# Nanobody variants against peptidase M23

The site on this peptidase M23 from Actinomycetes poses a problem of fit. Its strands display aromatic and aliphatic side chains, bordered by loops and a helical patch, and a binder has to cover this uneven, largely nonpolar surface without leaving buried backbone groups short of hydrogen-bond partners.

Target sequence, possibly one domain of the protein: MPRADQVLTAQEGIKLANACTTKKSDPSWHWMGNYGSVYDVVNVANSRGVGVGGLVTIPNASGGGLIPTFMYY

Starting nanobody (VHH): EVQLLESGGGEVQPGGSLRLSCAASGFTFSKSLMSWYRQAPGKQREWVSTIANNGNAIYAESVKGRFTISRDNAKNTLYLQMSSLRAEDTAVYYCAKVAGYVKSLDDGQANVDYWGQGTLVTVKP

A model of the two together, with the target as the first chain:
């Protein structure tokens, strides 16, 4: 699981999302780390089939343009 | 009906500690993303911390290392342990149930489904 201040690339986020054994029938919110662009966040979300209803970002939390991200899968 | 009831606010000296609680009902707490927000006099409500249902949490830079968010899914309760309190932490603190979807990438407040009534924290000289 990522640290609260950890920054991930899209590839690292995809690996994280794909390593989770959470059943589709019993999803939960997962901390996905911080990303440098919205495109990275979308790529990770798409890799696990996470739609807009399962994506929460906290803009401005880091102050560096990073995007802290939770996903529901 | 969703209810979020905060408690634990009060007056404290600088450097002191407080623990806030939020009793939740009317939704599946153990499957929800929960947050604390605060609003100081004359300022906009600002994000403090968010915790996923598995306990993973993130914090605003202004509170990192001083505040700890936690949850007890068996008791449907969200907590905020505040330490090393400063005058700028004086605010009404709100428990929030985060929406199941992103309303705006640039506005964390737009992601809130339900707000609690708030509990006042005053840090005095």
């Amino acid at each position: 699981m990522p640290r609260a201040d950890q920054v991930l690339t899209a590839q690292e986020g995809i690996k994280l999302a794909n390593a989770c054994t959470t059943k589709k029938s019993d999803p939960s919110w997962h901390w996905m780390g911080n990303y440098g662009s919205v495109y990275d966040v979308v790529n990770v979300a798409n890799s696990r089939g996470v739609g807009v209803g399962g994506l929460v970002t906290i803009p401005n939390a880091s102050g560096g343009g990073l995007i802290p991200t939770f996903m529901y899968y | 009906e969703v209810q979020l009831l905060e408690s634990g606010g009060g007056e404290v000296q600088p450097g002191g500690s407080l623990r806030l609680s939020c009793a939740a009902s009317g939704f599946t707490f153990s499957k929800s993303l929960m947050s604390w927000y605060r609003q100081a006099p004359g300022k906009q409500r600002e994000w403090v911390s968010t915790i996923a249902n598995n306990g993973n949490a993130i914090y605003a830079e202004s509170v990192k290392g001083r505040f700890t968010i936690s949850r007890d899914n068996a008791k449907n309760t969200l907590y905020l342990q505040m330490s090393s309190l400063r005058a700028e932490d004086t605010a009404v603190y709100y428990c929030a149930k985060v929406a199941g979807y992103v309303k705006s990438l640039d506005d964390g407040q737009a992601n809130v489904d339900y707000w609690g009534q708030g509990t006042l924290v005053t840090v005095k000289p």

All structures here are modelled, so every effect on binding is a prediction rather than a measurement. Each design is made from the parent, meaning the best design so far, and compared with it. Residues belong to the binder unless labelled as the target's, and numbering runs sequentially along each chain, not by an antibody scheme.

## 1. L33M/L105T

L33 in CDR1 rests against target W29, V56 and F70, while L105 in CDR3 contacts target T57. The predicted effect is negative, and the starting design stays the parent. The variant has no reliable pose, so the cost could come from the more flexible methionine, the smaller and more polar threonine, or both.

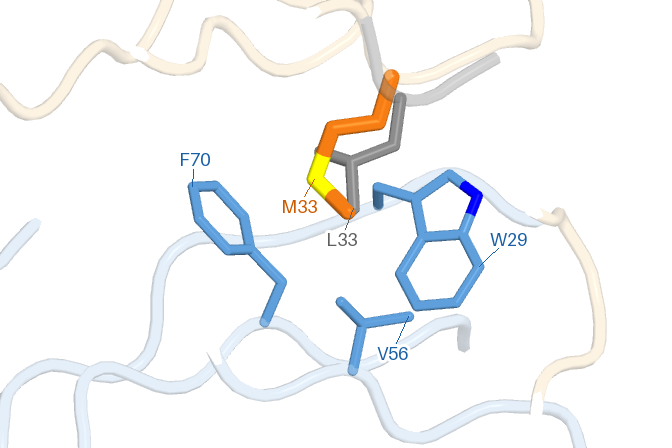
L33M beside target W29, V56 and F70, with the old side chain gray, the new one orange and target residues blue. Here and below, any dashes link polar atoms that lie close in one sampled model; the text counts only contacts that most of the models share.

## 2. I58A/G100P

Binder I58 in CDR2 sits among target A4, W31, I58 and F70. G100 in CDR3 only grazes target W29, V52, G53 and G54. Predicted affinity decreases, and the binder's placement becomes uncertain. Alanine probably gives up nonpolar contact, though proline may also restrict the loop.

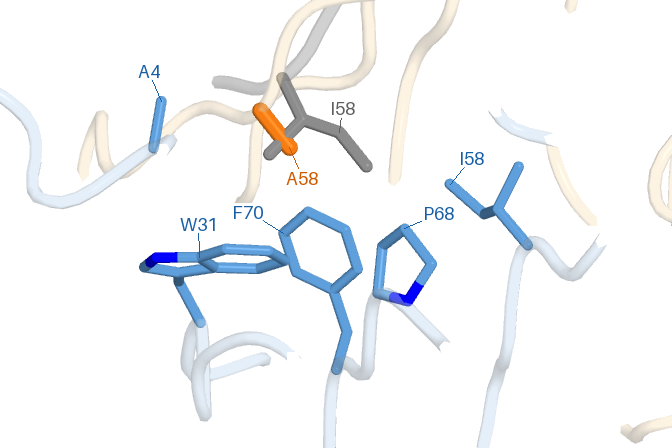
I58A among target A4, W31, I58, P68 and F70.

## 3. K31I/I58L

K31 in CDR1 lies at the fringe of target D26, W29 and Y72, and binder I58 meets the patch around target W31 and F70. The pair has a negative predicted effect. No dependable pose emerges. Leucine matches isoleucine in size, so branching may matter at 58, but K31I is not excluded as the cause.

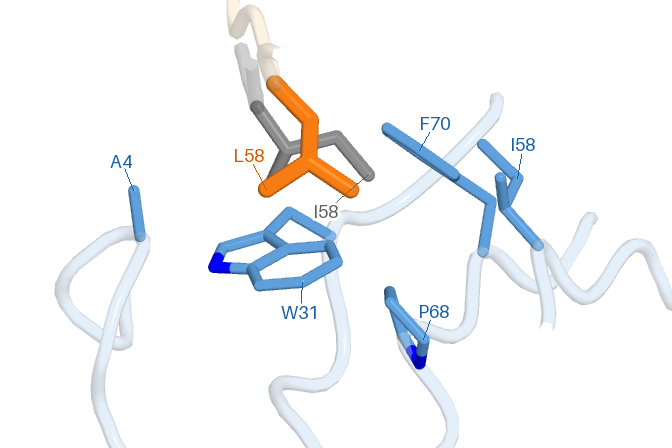
I58L with target A4, W31, I58, P68 and F70.

## 4. L33G/I58W

Both old side chains touch target F70, with L33 also reaching target W29 and V56, and binder I58 reaching target A4, W31 and I58. Predicted affinity decreases. The complex cannot be modelled with confidence; plausibly glycine leaves a gap while tryptophan crowds its neighbours.

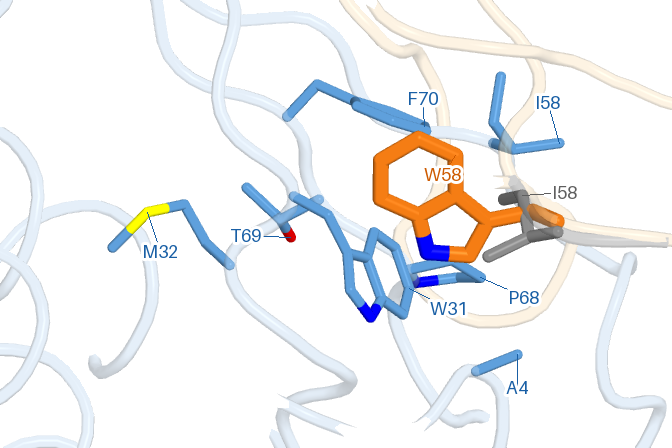
I58W laid onto the parent's pose, near target A4, W31, I58 and F70.

## 5. V98L/G108L

In CDR3, V98 contacts target V56, and G108 just brushes target P59. The predicted effect is positive, and this design becomes the parent. L98 keeps the contact with target V56, while L108 settles against target T57. Added nonpolar surface is a likely reason, although neither mutation can be credited alone.

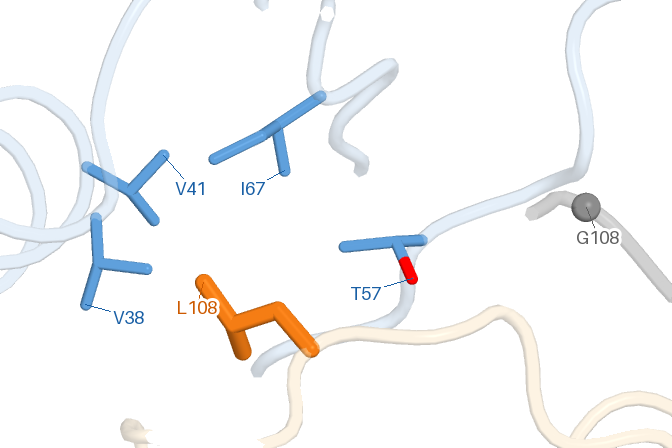
G108L near target V38, V41, T57 and I67, with the old binder laid onto the new pose.

## 6. Y101R/L108F

Y101 in CDR3 lies against target V52 and shares a backbone hydrogen bond with it; L108 touches target T57. Predicted affinity decreases. F108 reaches target V38, V42, L55 and T57, and its backbone hydrogen-bonds to the last of these, but R101 only skims target V52, G53 and L55. The loss at 101 may outweigh the broader contact at 108.

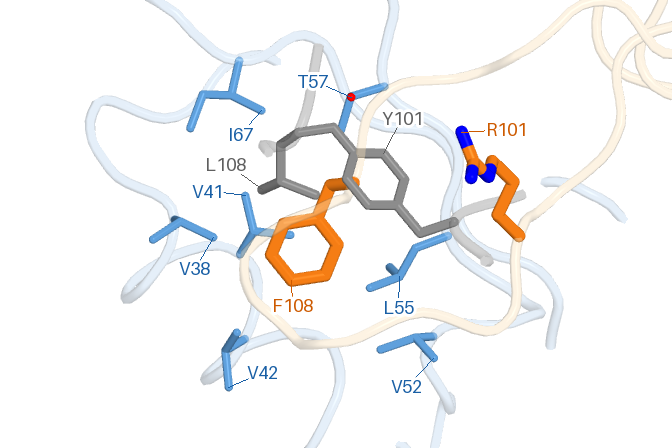
L108F and Y101R with target V38, V42, V52, L55 and T57.

## 7. G100P/L105I

Both CDR3 residues make only faint contact, G100 with target V52, G53, L55 and V56, and L105 with target V38. The predicted effect is negative. P100 now meets target W29 and G53, and I105 meets target V42, so the contacts do not explain the result. The loop may need glycine's backbone freedom.

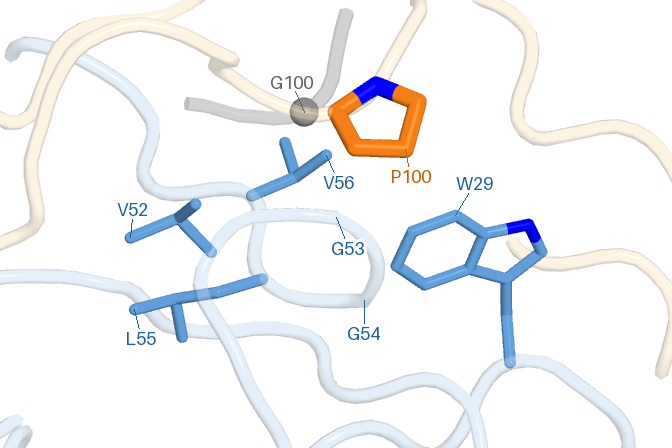
G100P beside target W29, V52, G53, L55 and V56.

## 8. K31I/N56F

The backbone of K31 hydrogen-bonds to target W29, and N56 in CDR2 touches target M1. Predicted affinity increases, and both mutations join V98L/G108L in the new parent. I31 keeps the backbone bond, while F56 spreads across target M1, A4 and W31. A ring covering this nonpolar patch is a plausible source of the gain, though I31 may contribute.

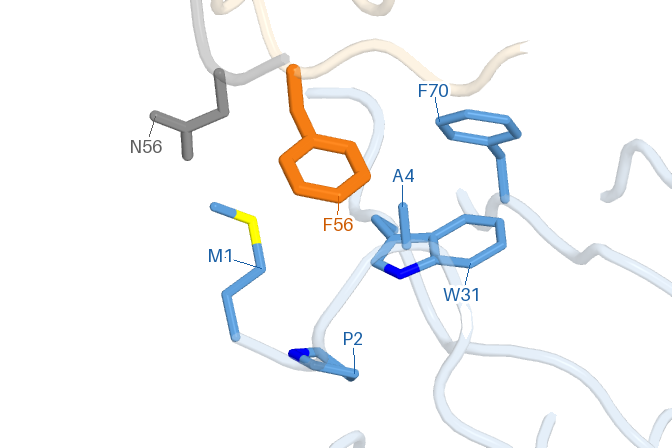
N56F with target M1, P2, A4, W31 and F70.

## 9. A52G/A99G

A52 in CDR2 sits against target F70, and A99 in CDR3 has marginal contact with target V56. Removing both methyl groups has a negative predicted effect. G52 nearly loses target F70 and G99 remains marginal, although L105 picks up target V42. Lost packing and greater loop flexibility could both be responsible.

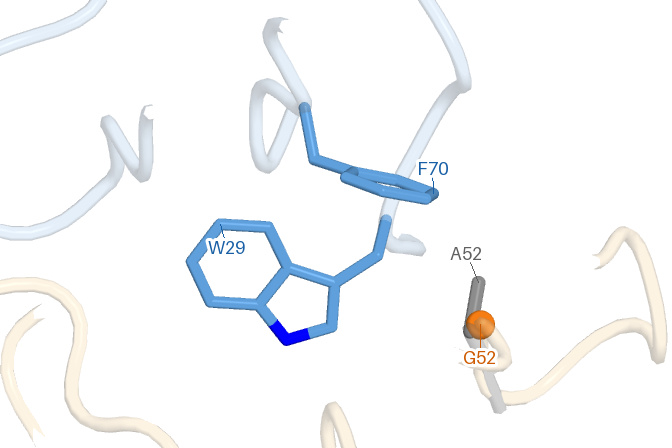
A52G next to target W29 and F70.

## 10. F56H/G100P

F56 covers target M1, A4 and W31, while G100 lies loosely along target V52, G53, L55 and V56. Predicted affinity decreases. H56 loses target A4, and P100 contacts target W29 and G53. Elsewhere, Y101 gains target L55 and a hydrogen bond to target T57, and L105 gains target V42. These additions apparently cannot offset a more polar ring, a stiffer loop, or both.

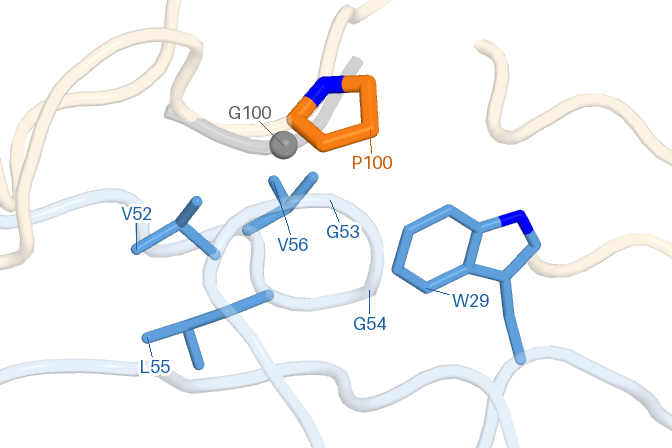
G100P with target W29 and the target stretch from V52 to V56.

## 11. L33W

L33 occupies the space between target W29, V56 and F70. With tryptophan there, the predicted effect is strongly negative. No trustworthy pose remains, but the single mutation ties the loss to this position. The indole is probably too large for a space that accommodates leucine.

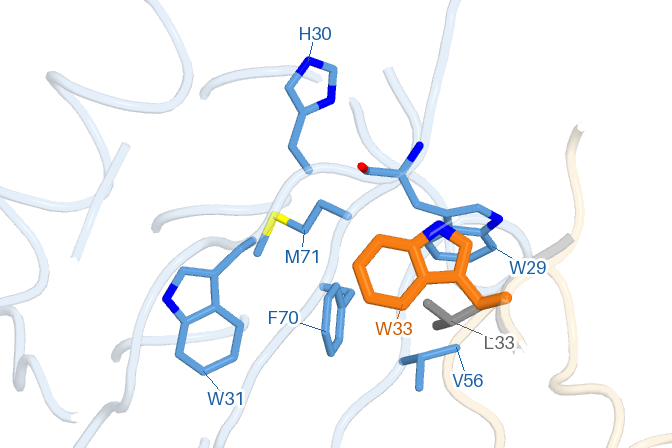
L33W laid onto the parent's pose, among target W29, W31, V56 and F70.

## 12. I58F/G100A

Binder I58 contacts target A4, W31 and F70, and G100 lightly touches the target segment around V52 and V56. Predicted affinity decreases sharply, leaving no clear binding geometry. A rigid ring may fit poorly at 58, and alanine may disturb the loop at 100; the two effects cannot be separated.

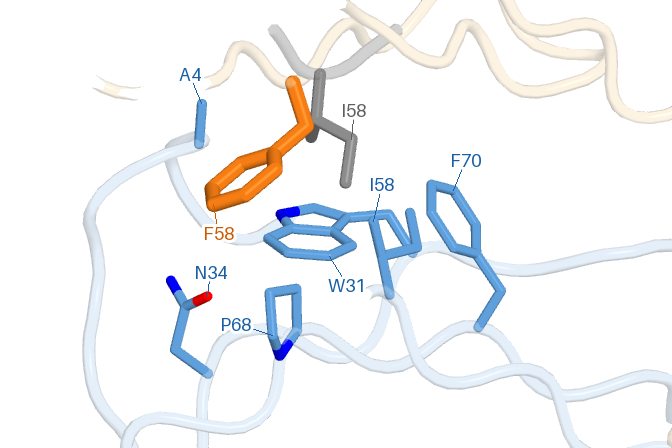
I58F near target A4, W31, N34, P68 and F70.

## 13. N53M/L105R

N53 in CDR2 hydrogen-bonds to the backbone of target W29, whereas L105 has no persistent partner in this parent. The predicted effect is negative. M53 trades the bond for contact with target S28, R105 remains unengaged, and A52 loses target F70. The CDR2 changes offer the readiest explanation, since methionine cannot replace an amide's hydrogen bonding.

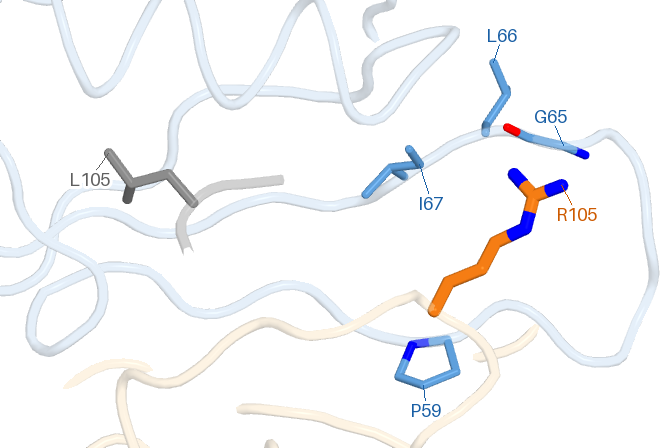
L105R with target P59, G65, L66 and I67, the old binder laid onto the new pose.

## 14. F56W

The phenyl ring of F56 lies over target M1, A4 and W31. Enlarging it brings a large decrease in predicted affinity. The new contacts cannot be assigned reliably, but aromatic character alone seems insufficient here, and the fused rings may exceed the available room.

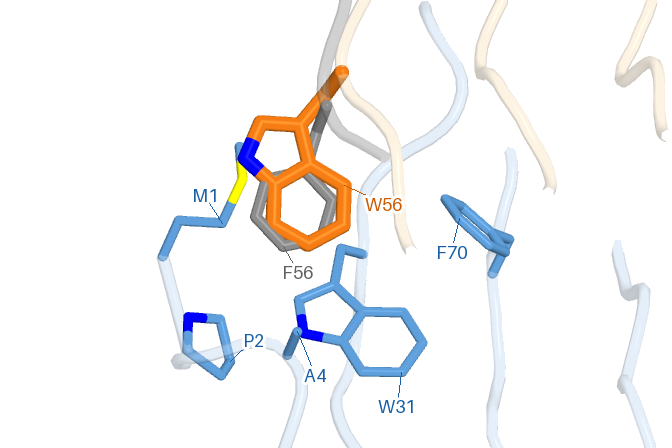
F56W beside target M1, P2, A4, W31 and F70.

## 15. L98I

L98 leans on target V56. Its isomer has a negative predicted effect. I98 still touches target V56, but Y101 loses its backbone hydrogen bond with target V52. Branching next to the backbone may shift CDR3, which would also fit the earlier gain when the similarly branched V98 is replaced alongside G108L.

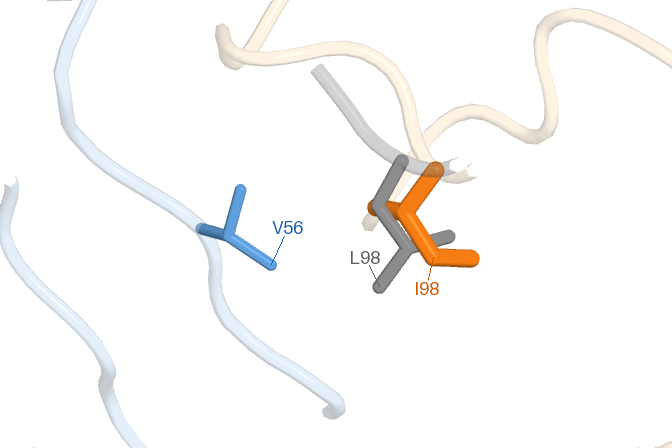
L98I against target V56.

## 16. S32K/F56I

S32 in CDR1 scarcely reaches target W29, while F56 contacts target M1, A4 and W31. Predicted affinity decreases greatly, and the pose is unresolved. Isoleucine may fail to reproduce the ring's flat surface, or lysine may bring unwelcome bulk and charge near target W29.

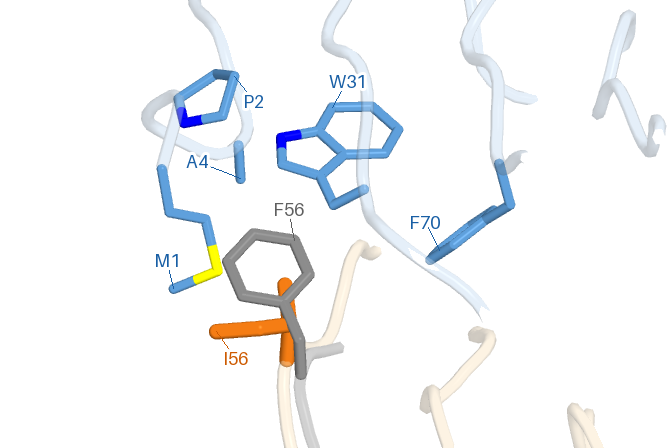
F56I among target M1, P2, A4, W31 and F70.

## 17. F56Y/A99S

Each mutation adds a hydroxyl, one where F56 covers target M1, A4 and W31, the other where A99 grazes target V56. The predicted effect is negative. Y56 hydrogen-bonds to target W31 and the backbone of target P2 and A4, but keeps its packing only with target M1 and W31. S99 stays peripheral, and Y101 loses its backbone bond with target V52. The new bonds may not repay these losses and the cost of stripping water from a hydroxyl.

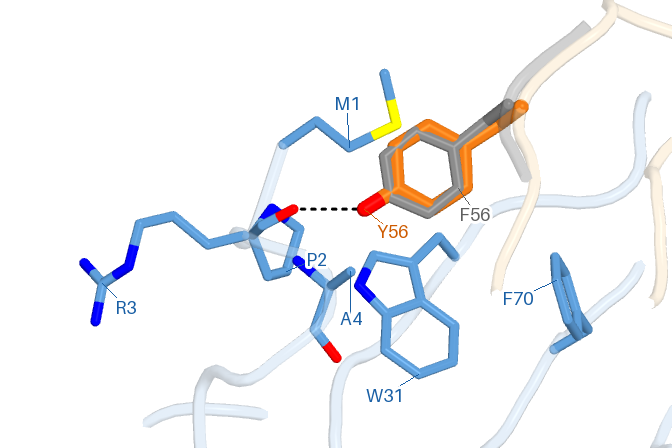
F56Y with target M1, P2, R3, A4 and W31.

## 18. I58Y

Binder I58 nestles against target A4, W31 and F70. Tyrosine decreases predicted affinity by a wide margin. Y58 keeps target A4 and W31, adds target P68 and hydrogen-bonds to target N34, but loses target F70. Since designs with smaller, isomeric and larger residues here all fall behind, this patch probably selects for isoleucine's shape.

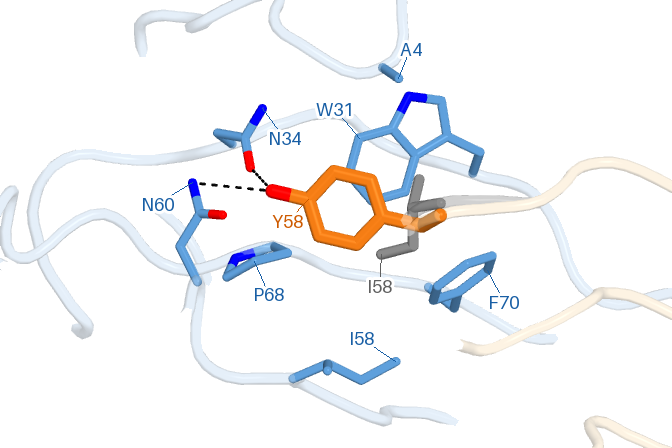
I58Y amid target A4, W31, N34, P68 and F70.

## 19. L33I

L33 contacts target W29, V56 and F70. The predicted effect is positive, and the mutation is kept. I33 holds the same partners, while L105 gains contact with target V42. The local contacts do not explain the gain; a different shape at the same volume may seat the binder a little differently.

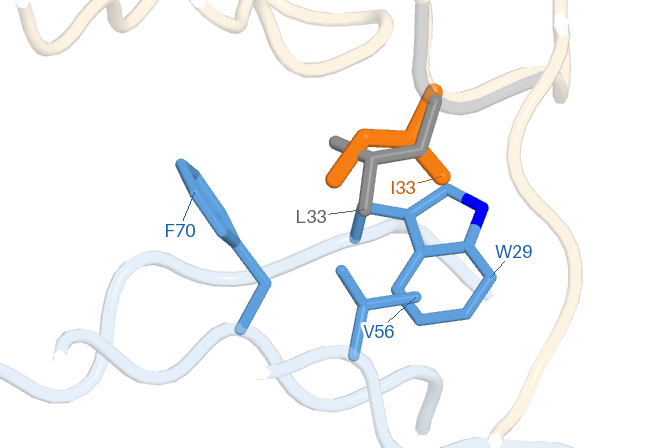
L33I between target W29, V56 and F70.

## The best design and what the target wants

The best design of the series carries K31I/L33I/N56F/V98L/G108L. Its predicted binding is far better than that of the start, and its interface is modelled with moderate confidence.

Final sequence: EVQLLESGGGEVQPGGSLRLSCAASGFTFSISIMSWYRQAPGKQREWVSTIANNGFAIYAESVKGRFTISRDNAKNTLYLQMSSLRAEDTAVYYCAKLAGYVKSLDDLQANVDYWGQGTLVTVKP

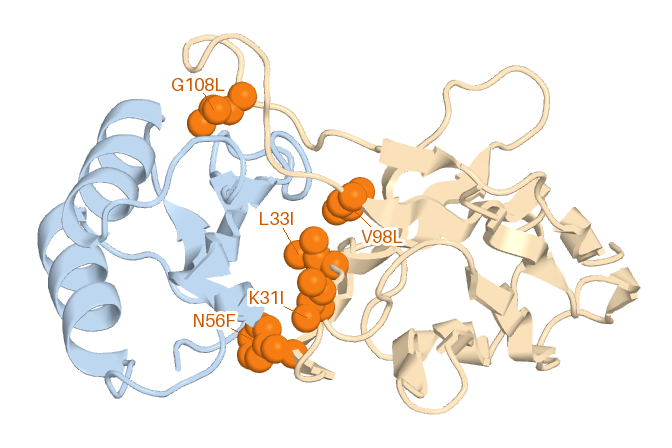
The whole final complex, with the target pale blue, the binder pale orange and side chains that differ from the start as orange spheres.

The predictions favor a closely fitted nonpolar core around target W29, W31 and F70. Binder position 33 does best with isoleucine against target W29, V56 and F70. Position 58 also favors isoleucine, against target A4, W31 and F70, and position 56 favors phenylalanine over those same residues and target M1. T50 and A52 add contact with target F70, and framework W47 covers target I58 and A61, though W47 and T50 are never varied.

In CDR3, the predictions favor leucine over isoleucine at 98, against target V56. In the final model L108 touches target V38 and L105 touches target V42 and V52, but their partners shift between models and neither is tested alone. Hydrogen bonds, mostly involving backbone, surround the core: I31 to target W29, N53 to target S28 and W29, Y101 to target V52, and A110 to target T57. The favored designs preserve Y101, N53 and the flexible G100, although the evidence for each comes from paired mutations.

The clearest things to avoid are tryptophan at 33 or 56 and tyrosine at 58, each of which alone sharply lowers predicted affinity. Additional contacts or hydrogen bonds are no guarantee of a gain. The predictions favor hydrophobic side chains of matching size and branching that leave the backbone hydrogen bonds in place.